Researcher: The starting design is a nanobody against the NifT/FixU protein from Pseudomonadota, with each chain numbered sequentially.

The target is MKVMVRRTAKGPSIYVPKKDLEQPVVEMEHPALWGGWVRLKNGWVLDLPEMAADTRLPVTVEARRRGEE

The nanobody is ELQLVESGGGLVQAGGSLTVSCAASGRIDKSDAIGWSRQAPGKERELVAGILGGDLLFYADTVKGRFTISRDNAKNTLYLQMNSLKPEDTAMYYCAAANSGAGYGRKFYWGQGTQVTVSG

How does it sit?

Modeller: Every structure and outcome here is a computed prediction, not a measurement. The binder's CDR2 residues L52, L56 and F58 cover a largely nonpolar patch around target P12 and M28. Binder A33, L47, A96, F108 and W110 gather around the target's H30–A32 loop, while R106 in CDR3 forms a salt bridge with target E50. The best design so far serves as our reference.

Researcher: In CDR3, A98 only grazes target A32. What does A98V do?

Modeller: Predicted affinity rises, and this mutant becomes the reference. Valine packs against target A32, so its extra methyl groups probably fill space that alanine leaves empty.

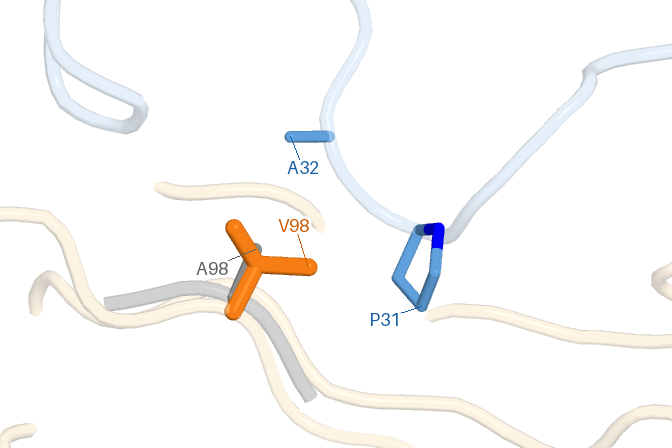
A98V beside target P31 and A32, with the old side chain gray, the new one orange and target residues blue. Here and below, any dashes link polar atoms that lie close in one sampled model; a bond that most other predictions lack is treated as absent in the text.

Researcher: L56 in CDR2 rests against target R7, G11 and P12. How does L56M fare?

Modeller: It ranks worse. Methionine keeps those partners and reaches target L57, but binder L52 loses contact with target L33. Compact, branched leucine may fit this surface better than a longer, flexible chain.

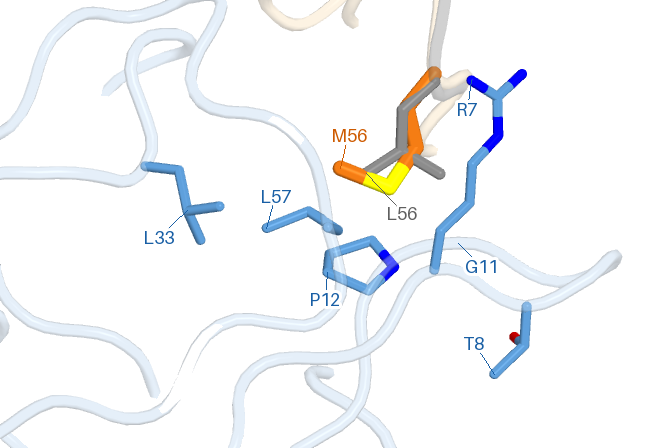
L56M near target R7, G11, P12 and L57.

Researcher: And L56Y, putting a ring where leucine meets those same residues?

Modeller: The modelled interaction gets weaker. Tyrosine adds packing on target L57 and hydrogen bonds to the backbone of target T8 and G11, while binder K64 bonds to the backbone of target K10. These gains don't explain the result; shape may matter more here than reach.

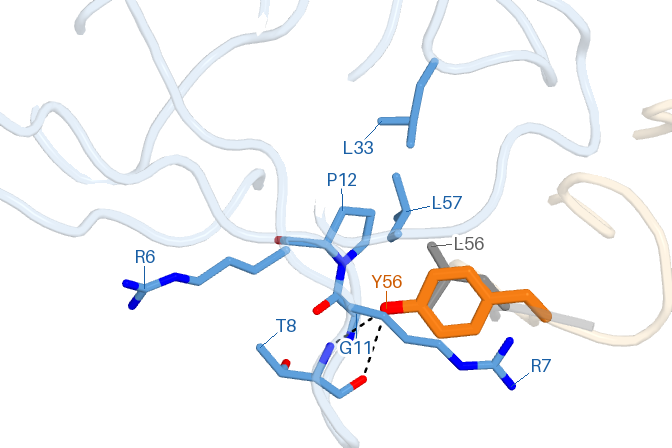
L56Y near target R7, T8, G11, P12 and L57.

Researcher: F58 in CDR2 lies along target V25 to M28, and binder R106 engages target E50 and the M51 backbone. What about F58L/R106S?

Modeller: Predicted affinity falls sharply, and the binder cannot be placed reliably. Removing both a broad aromatic face and a salt bridge plausibly loosens two anchors, though their shares cannot be separated.

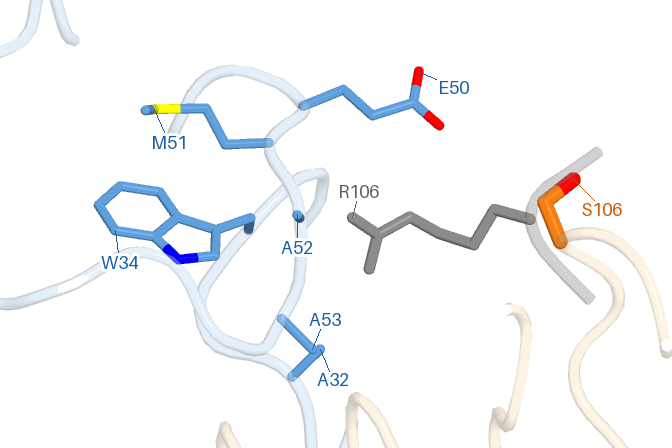
R106S laid onto the earlier design's pose, near target W34, E50 and M51.

Researcher: In CDR1, A33 sits against target P31 and A32, and G35 just brushes that proline. What happens with A33L/G35R?

Modeller: It ranks far worse, with no dependable binding arrangement. Both replacements are much bulkier, so either could crowd the target loop.

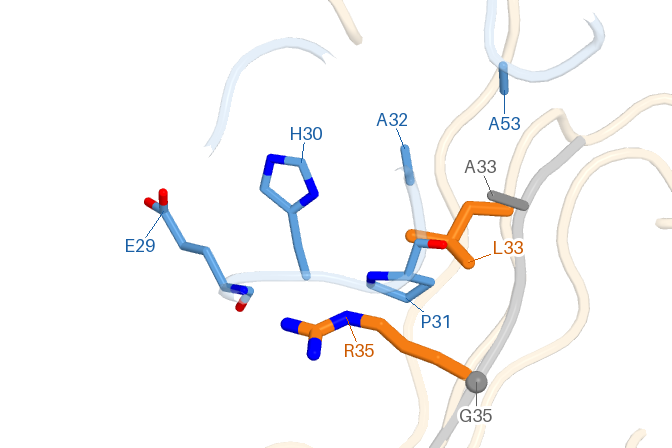
A33L/G35R laid onto the earlier design's pose, near target H30, P31 and A32.

Researcher: S100E/R106N changes a CDR3 serine that skims target A52 and A53, along with the arginine paired with target E50. How does it compare?

Modeller: It is inferior by the score. N106 hydrogen-bonds to the backbone of target M51 and A53, but the salt bridge is gone. E100 packs on target A52 while bringing negative charge near target D54, and binder A33 and L52 lose some packing. Either charge change could be unfavorable beside this acidic stretch.

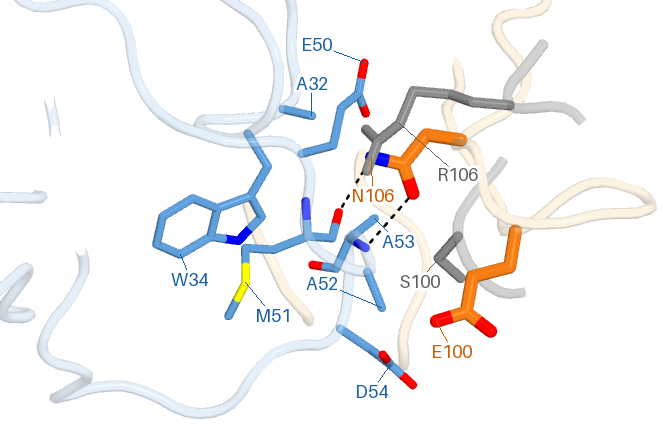
S100E/R106N near target E50, M51, A52, A53 and D54.

Researcher: Binder L52 contacts target P12, M28, P31 and L33. What does L52F bring?

Modeller: The ranking hardly moves, so the reference keeps leucine. Phenylalanine retains target M28 and P31 and trades P12 and L33 for A32. Binder A33 loses its packing, and binder D32 replaces S31 against target D54, putting like charges close together. The gains and losses may cancel.

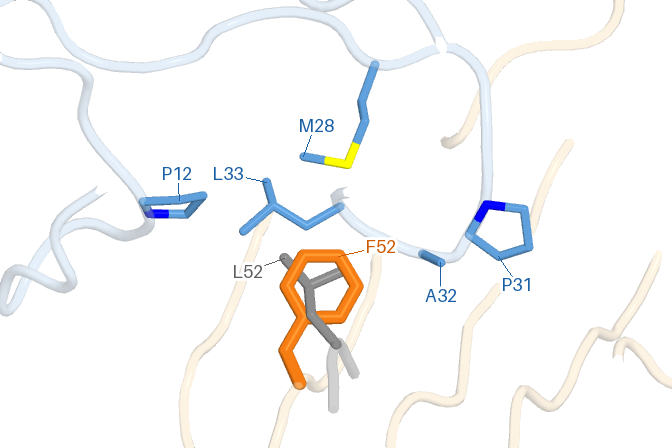
L52F among target P12, M28, P31, A32 and L33.

Researcher: What if A33S adds a hydroxyl where the binder's alanine meets target P31 and A32?

Modeller: That is predicted to diminish binding. Serine hydrogen-bonds to the backbone of target P31, but alanine's packing disappears, as does binder L52's contact with target P12. A small nonpolar group seems to suit this spot better.

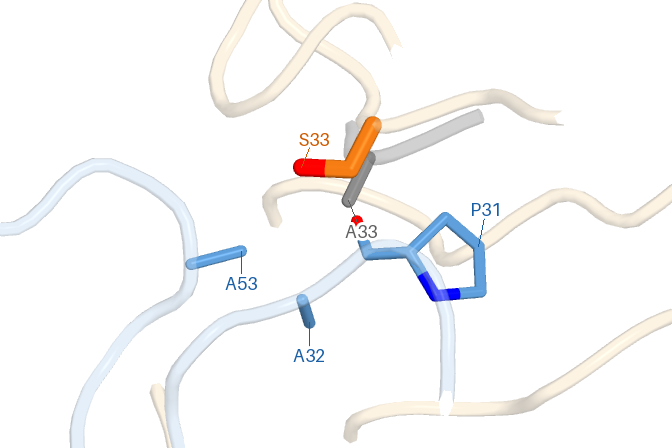
A33S beside target P31, A32 and A53.

Researcher: How about R106F, replacing the arginine that holds target E50 and the M51 backbone?

Modeller: The modelled interaction gets much weaker, and the binder's placement becomes uncertain. Phenylalanine's side chain offers neither charge nor hydrogen bonds, suggesting that bulk cannot substitute for arginine's polar contacts.

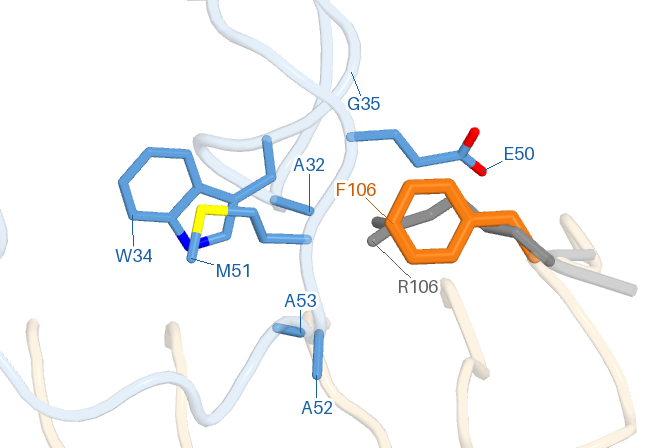
R106F laid onto the earlier design's pose, near target W34, G35, E50 and M51.

Researcher: I34 in CDR1 scarcely reaches target P31, while binder V98 packs against target A32. What does I34D/V98Y do?

Modeller: Predicted affinity falls. Y98 contacts target A32 and A53, and binder F108 gains target P31, so the contacts offer no clear cause. Position 34 usually faces a nanobody's core, where aspartate would be costly, but tyrosine's size could also be responsible.

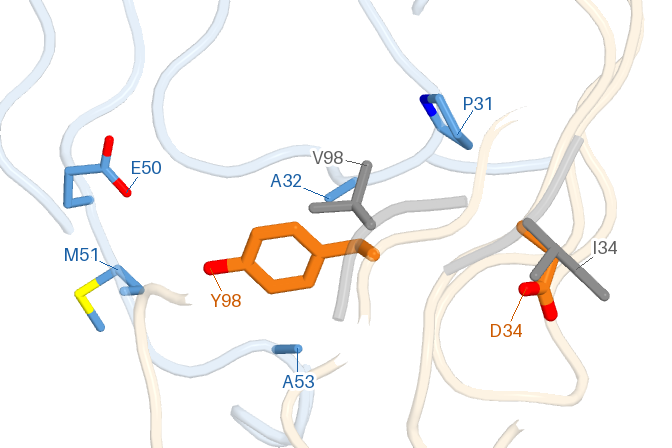
I34D/V98Y near target P31, A32 and A53.

Researcher: In CDR2, G53 lightly touches target A53 and D54, and L56 covers target R7, G11 and P12. And G53Y/L56E?

Modeller: This mutant is far inferior by the score and yields no trustworthy pose. Tyrosine may not fit where glycine sits, and glutamate may spoil leucine's nonpolar packing despite the nearby target R7. Either could dominate.

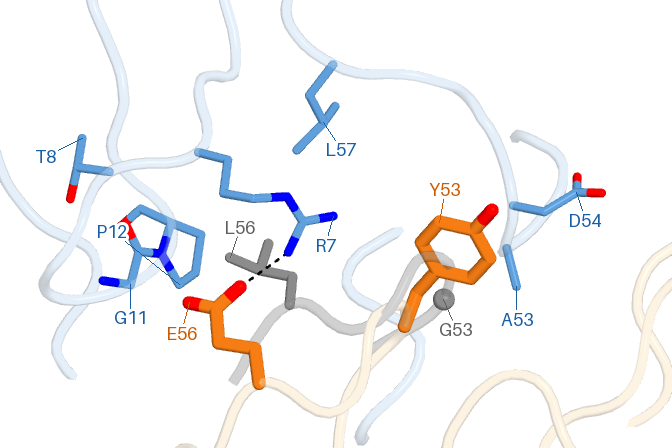
G53Y/L56E near target R7, G11, P12, A53 and D54.

Researcher: What about A33L alone, at the contact with target P31 and A32?

Modeller: Predicted affinity drops steeply, again without a reliable placement. This mutation is therefore damaging even without G35R. Together with serine's result, it suggests a tight space suited to alanine's methyl group.

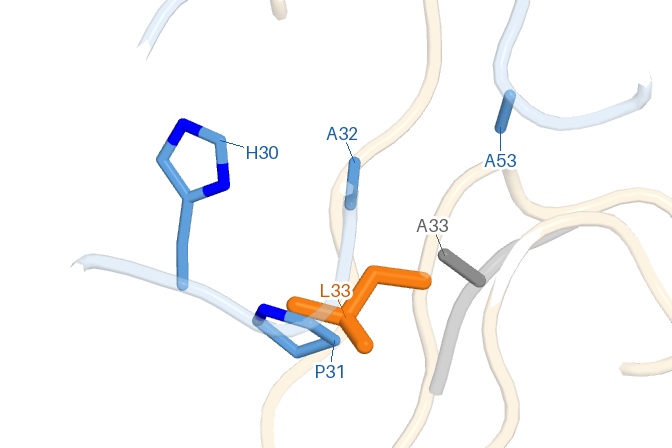
A33L laid onto the earlier design's pose, near target H30, P31 and A32.

Researcher: D32 in CDR1 has no steady target partner. How does D32Y/L52F fare, also replacing the leucine against target P12, M28, P31 and L33?

Modeller: It ranks better and becomes the reference. F52 packs on target M28, P31, A32 and L33, while Y32 only grazes target A53. Binder G53 gains a backbone hydrogen bond with target A53, and R106 bonds to target H30. Binder K30 replaces S31 against target D54, though A33 loses target P31. Since L52F alone is neutral, D32Y appears to matter, by itself or with the ring, perhaps by removing negative charge near target D54.

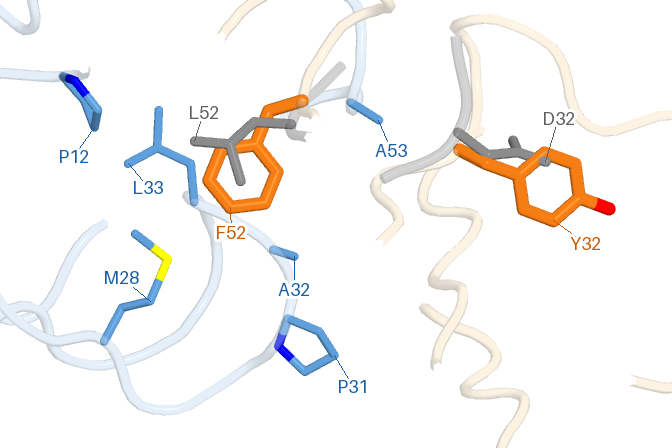
D32Y/L52F near target M28, P31, A32, L33 and A53.

Researcher: Y104 in CDR3 makes no lasting contact with the target. What follows from Y104G?

Modeller: The modelled interaction gets stronger, and the mutation is carried forward. Glycine makes no lasting contact either, so the interface doesn't explain the gain. It might let the loop settle more easily.

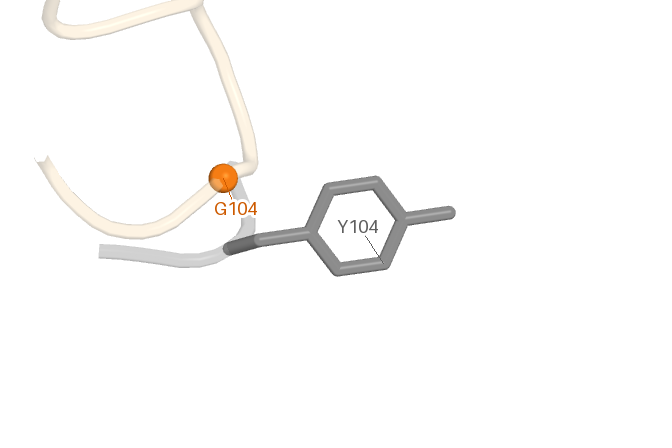
Y104G, with no target residue close enough to be drawn.

Researcher: Binder L56 still lies on target R7, G11 and P12. What does L56W do?

Modeller: It ranks far worse. Tryptophan adds target L57 and a hydrogen bond to the target T8 backbone. Elsewhere some packing is gained, but binder S100 loses its bond to target M51, W110 leaves target P31, and E46 approaches the like-charged target E27. The large ring may shift the binder, consistent with leucine also outranking methionine and tyrosine.

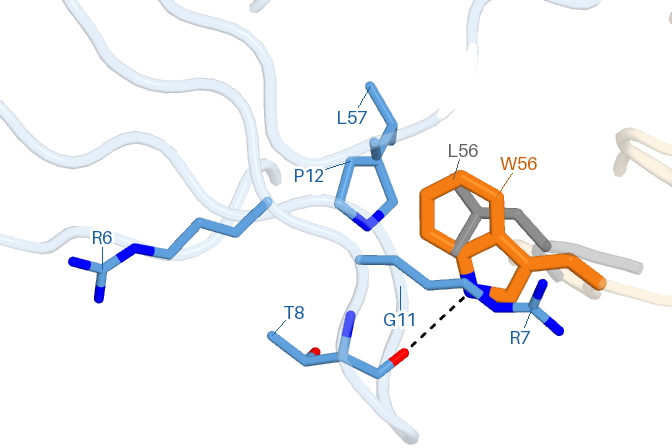
L56W near target R7, T8, G11, P12 and L57.

Researcher: In CDR1, S31 brushes target A53 and I34 brushes target P31. How about S31T/I34L?

Modeller: The pair is predicted to boost binding and joins the reference. T31 lightly touches target A53 and D54, and L34 remains at the edge of target P31. Such faint contacts explain little; either mutation might subtly adjust CDR1's shape.

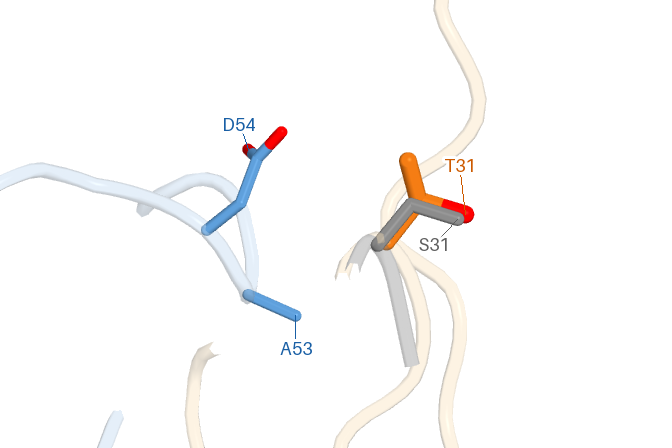
S31T beside target A53 and D54.

Researcher: Binder K30 packs against target D54, and S100 hydrogen-bonds to the target M51 backbone. What happens with K30R/S100W?

Modeller: Predicted affinity falls, so the reference stands. R30 forms a salt bridge with target D54, and W100 packs on target E50, M51 and A52, but serine's hydrogen bond is lost. That loss or tryptophan's bulk may outweigh the gains, though neither mutation is isolated.

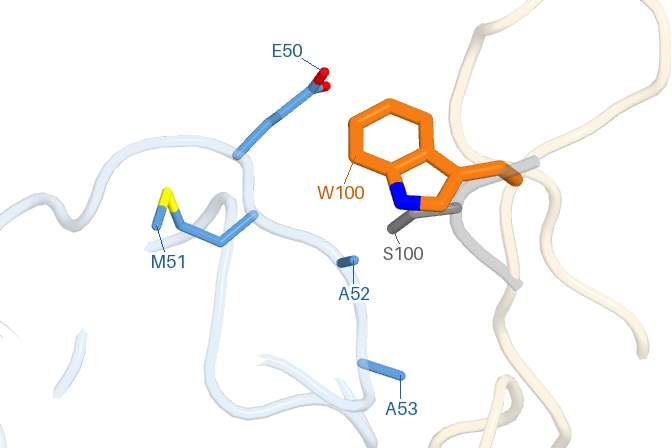
S100W beside target E50, M51, A52 and A53.

Researcher: Which design is best overall?

Modeller: The one carrying S31T/D32Y/I34L/L52F/A98V/Y104G, which ranks far better than the start and has a confidently predicted interface.

Its sequence is ELQLVESGGGLVQAGGSLTVSCAASGRIDKTYALGWSRQAPGKERELVAGIFGGDLLFYADTVKGRFTISRDNAKNTLYLQMNSLKPEDTAMYYCAAVNSGAGGGRKFYWGQGTQVTVSG

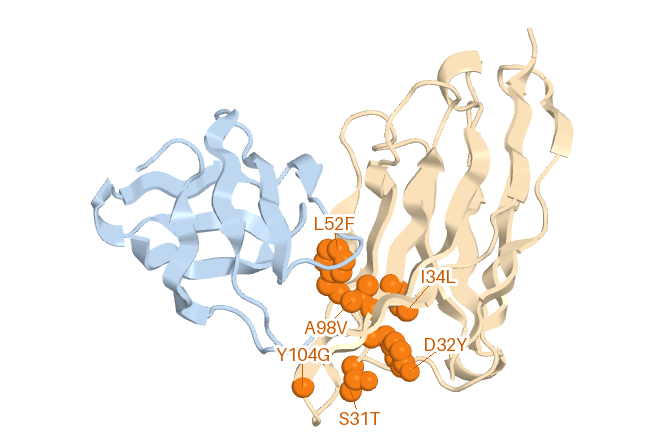
The whole final complex, with the target pale blue, the binder pale orange and side chains that differ from the start as orange spheres.

Researcher: What does this target want from a binder?

Modeller: The predictions favor closely fitted nonpolar packing: binder A33, F52 and V98 around target P31 and A32, L56 against target R7, G11 and P12, and F58 across target P12, V25, V26 and M28. Position 33 does best small and nonpolar, 56 with leucine and 98 with valine, while 52 accepts leucine or phenylalanine. Binder L47, A96, F108 and W110 complete the cover of target H30 and P31.

Around that patch, they favor arginine at 106 for target E50, supported by binder D55 pairing with target R7, and by small G53 and S100 bonding to the target backbone. They disfavor bulk or polarity at 33, longer or aromatic side chains at 56, losing R106 and, less certainly, negative charge near target D54. Added contacts alone are a poor guide to predicted affinity.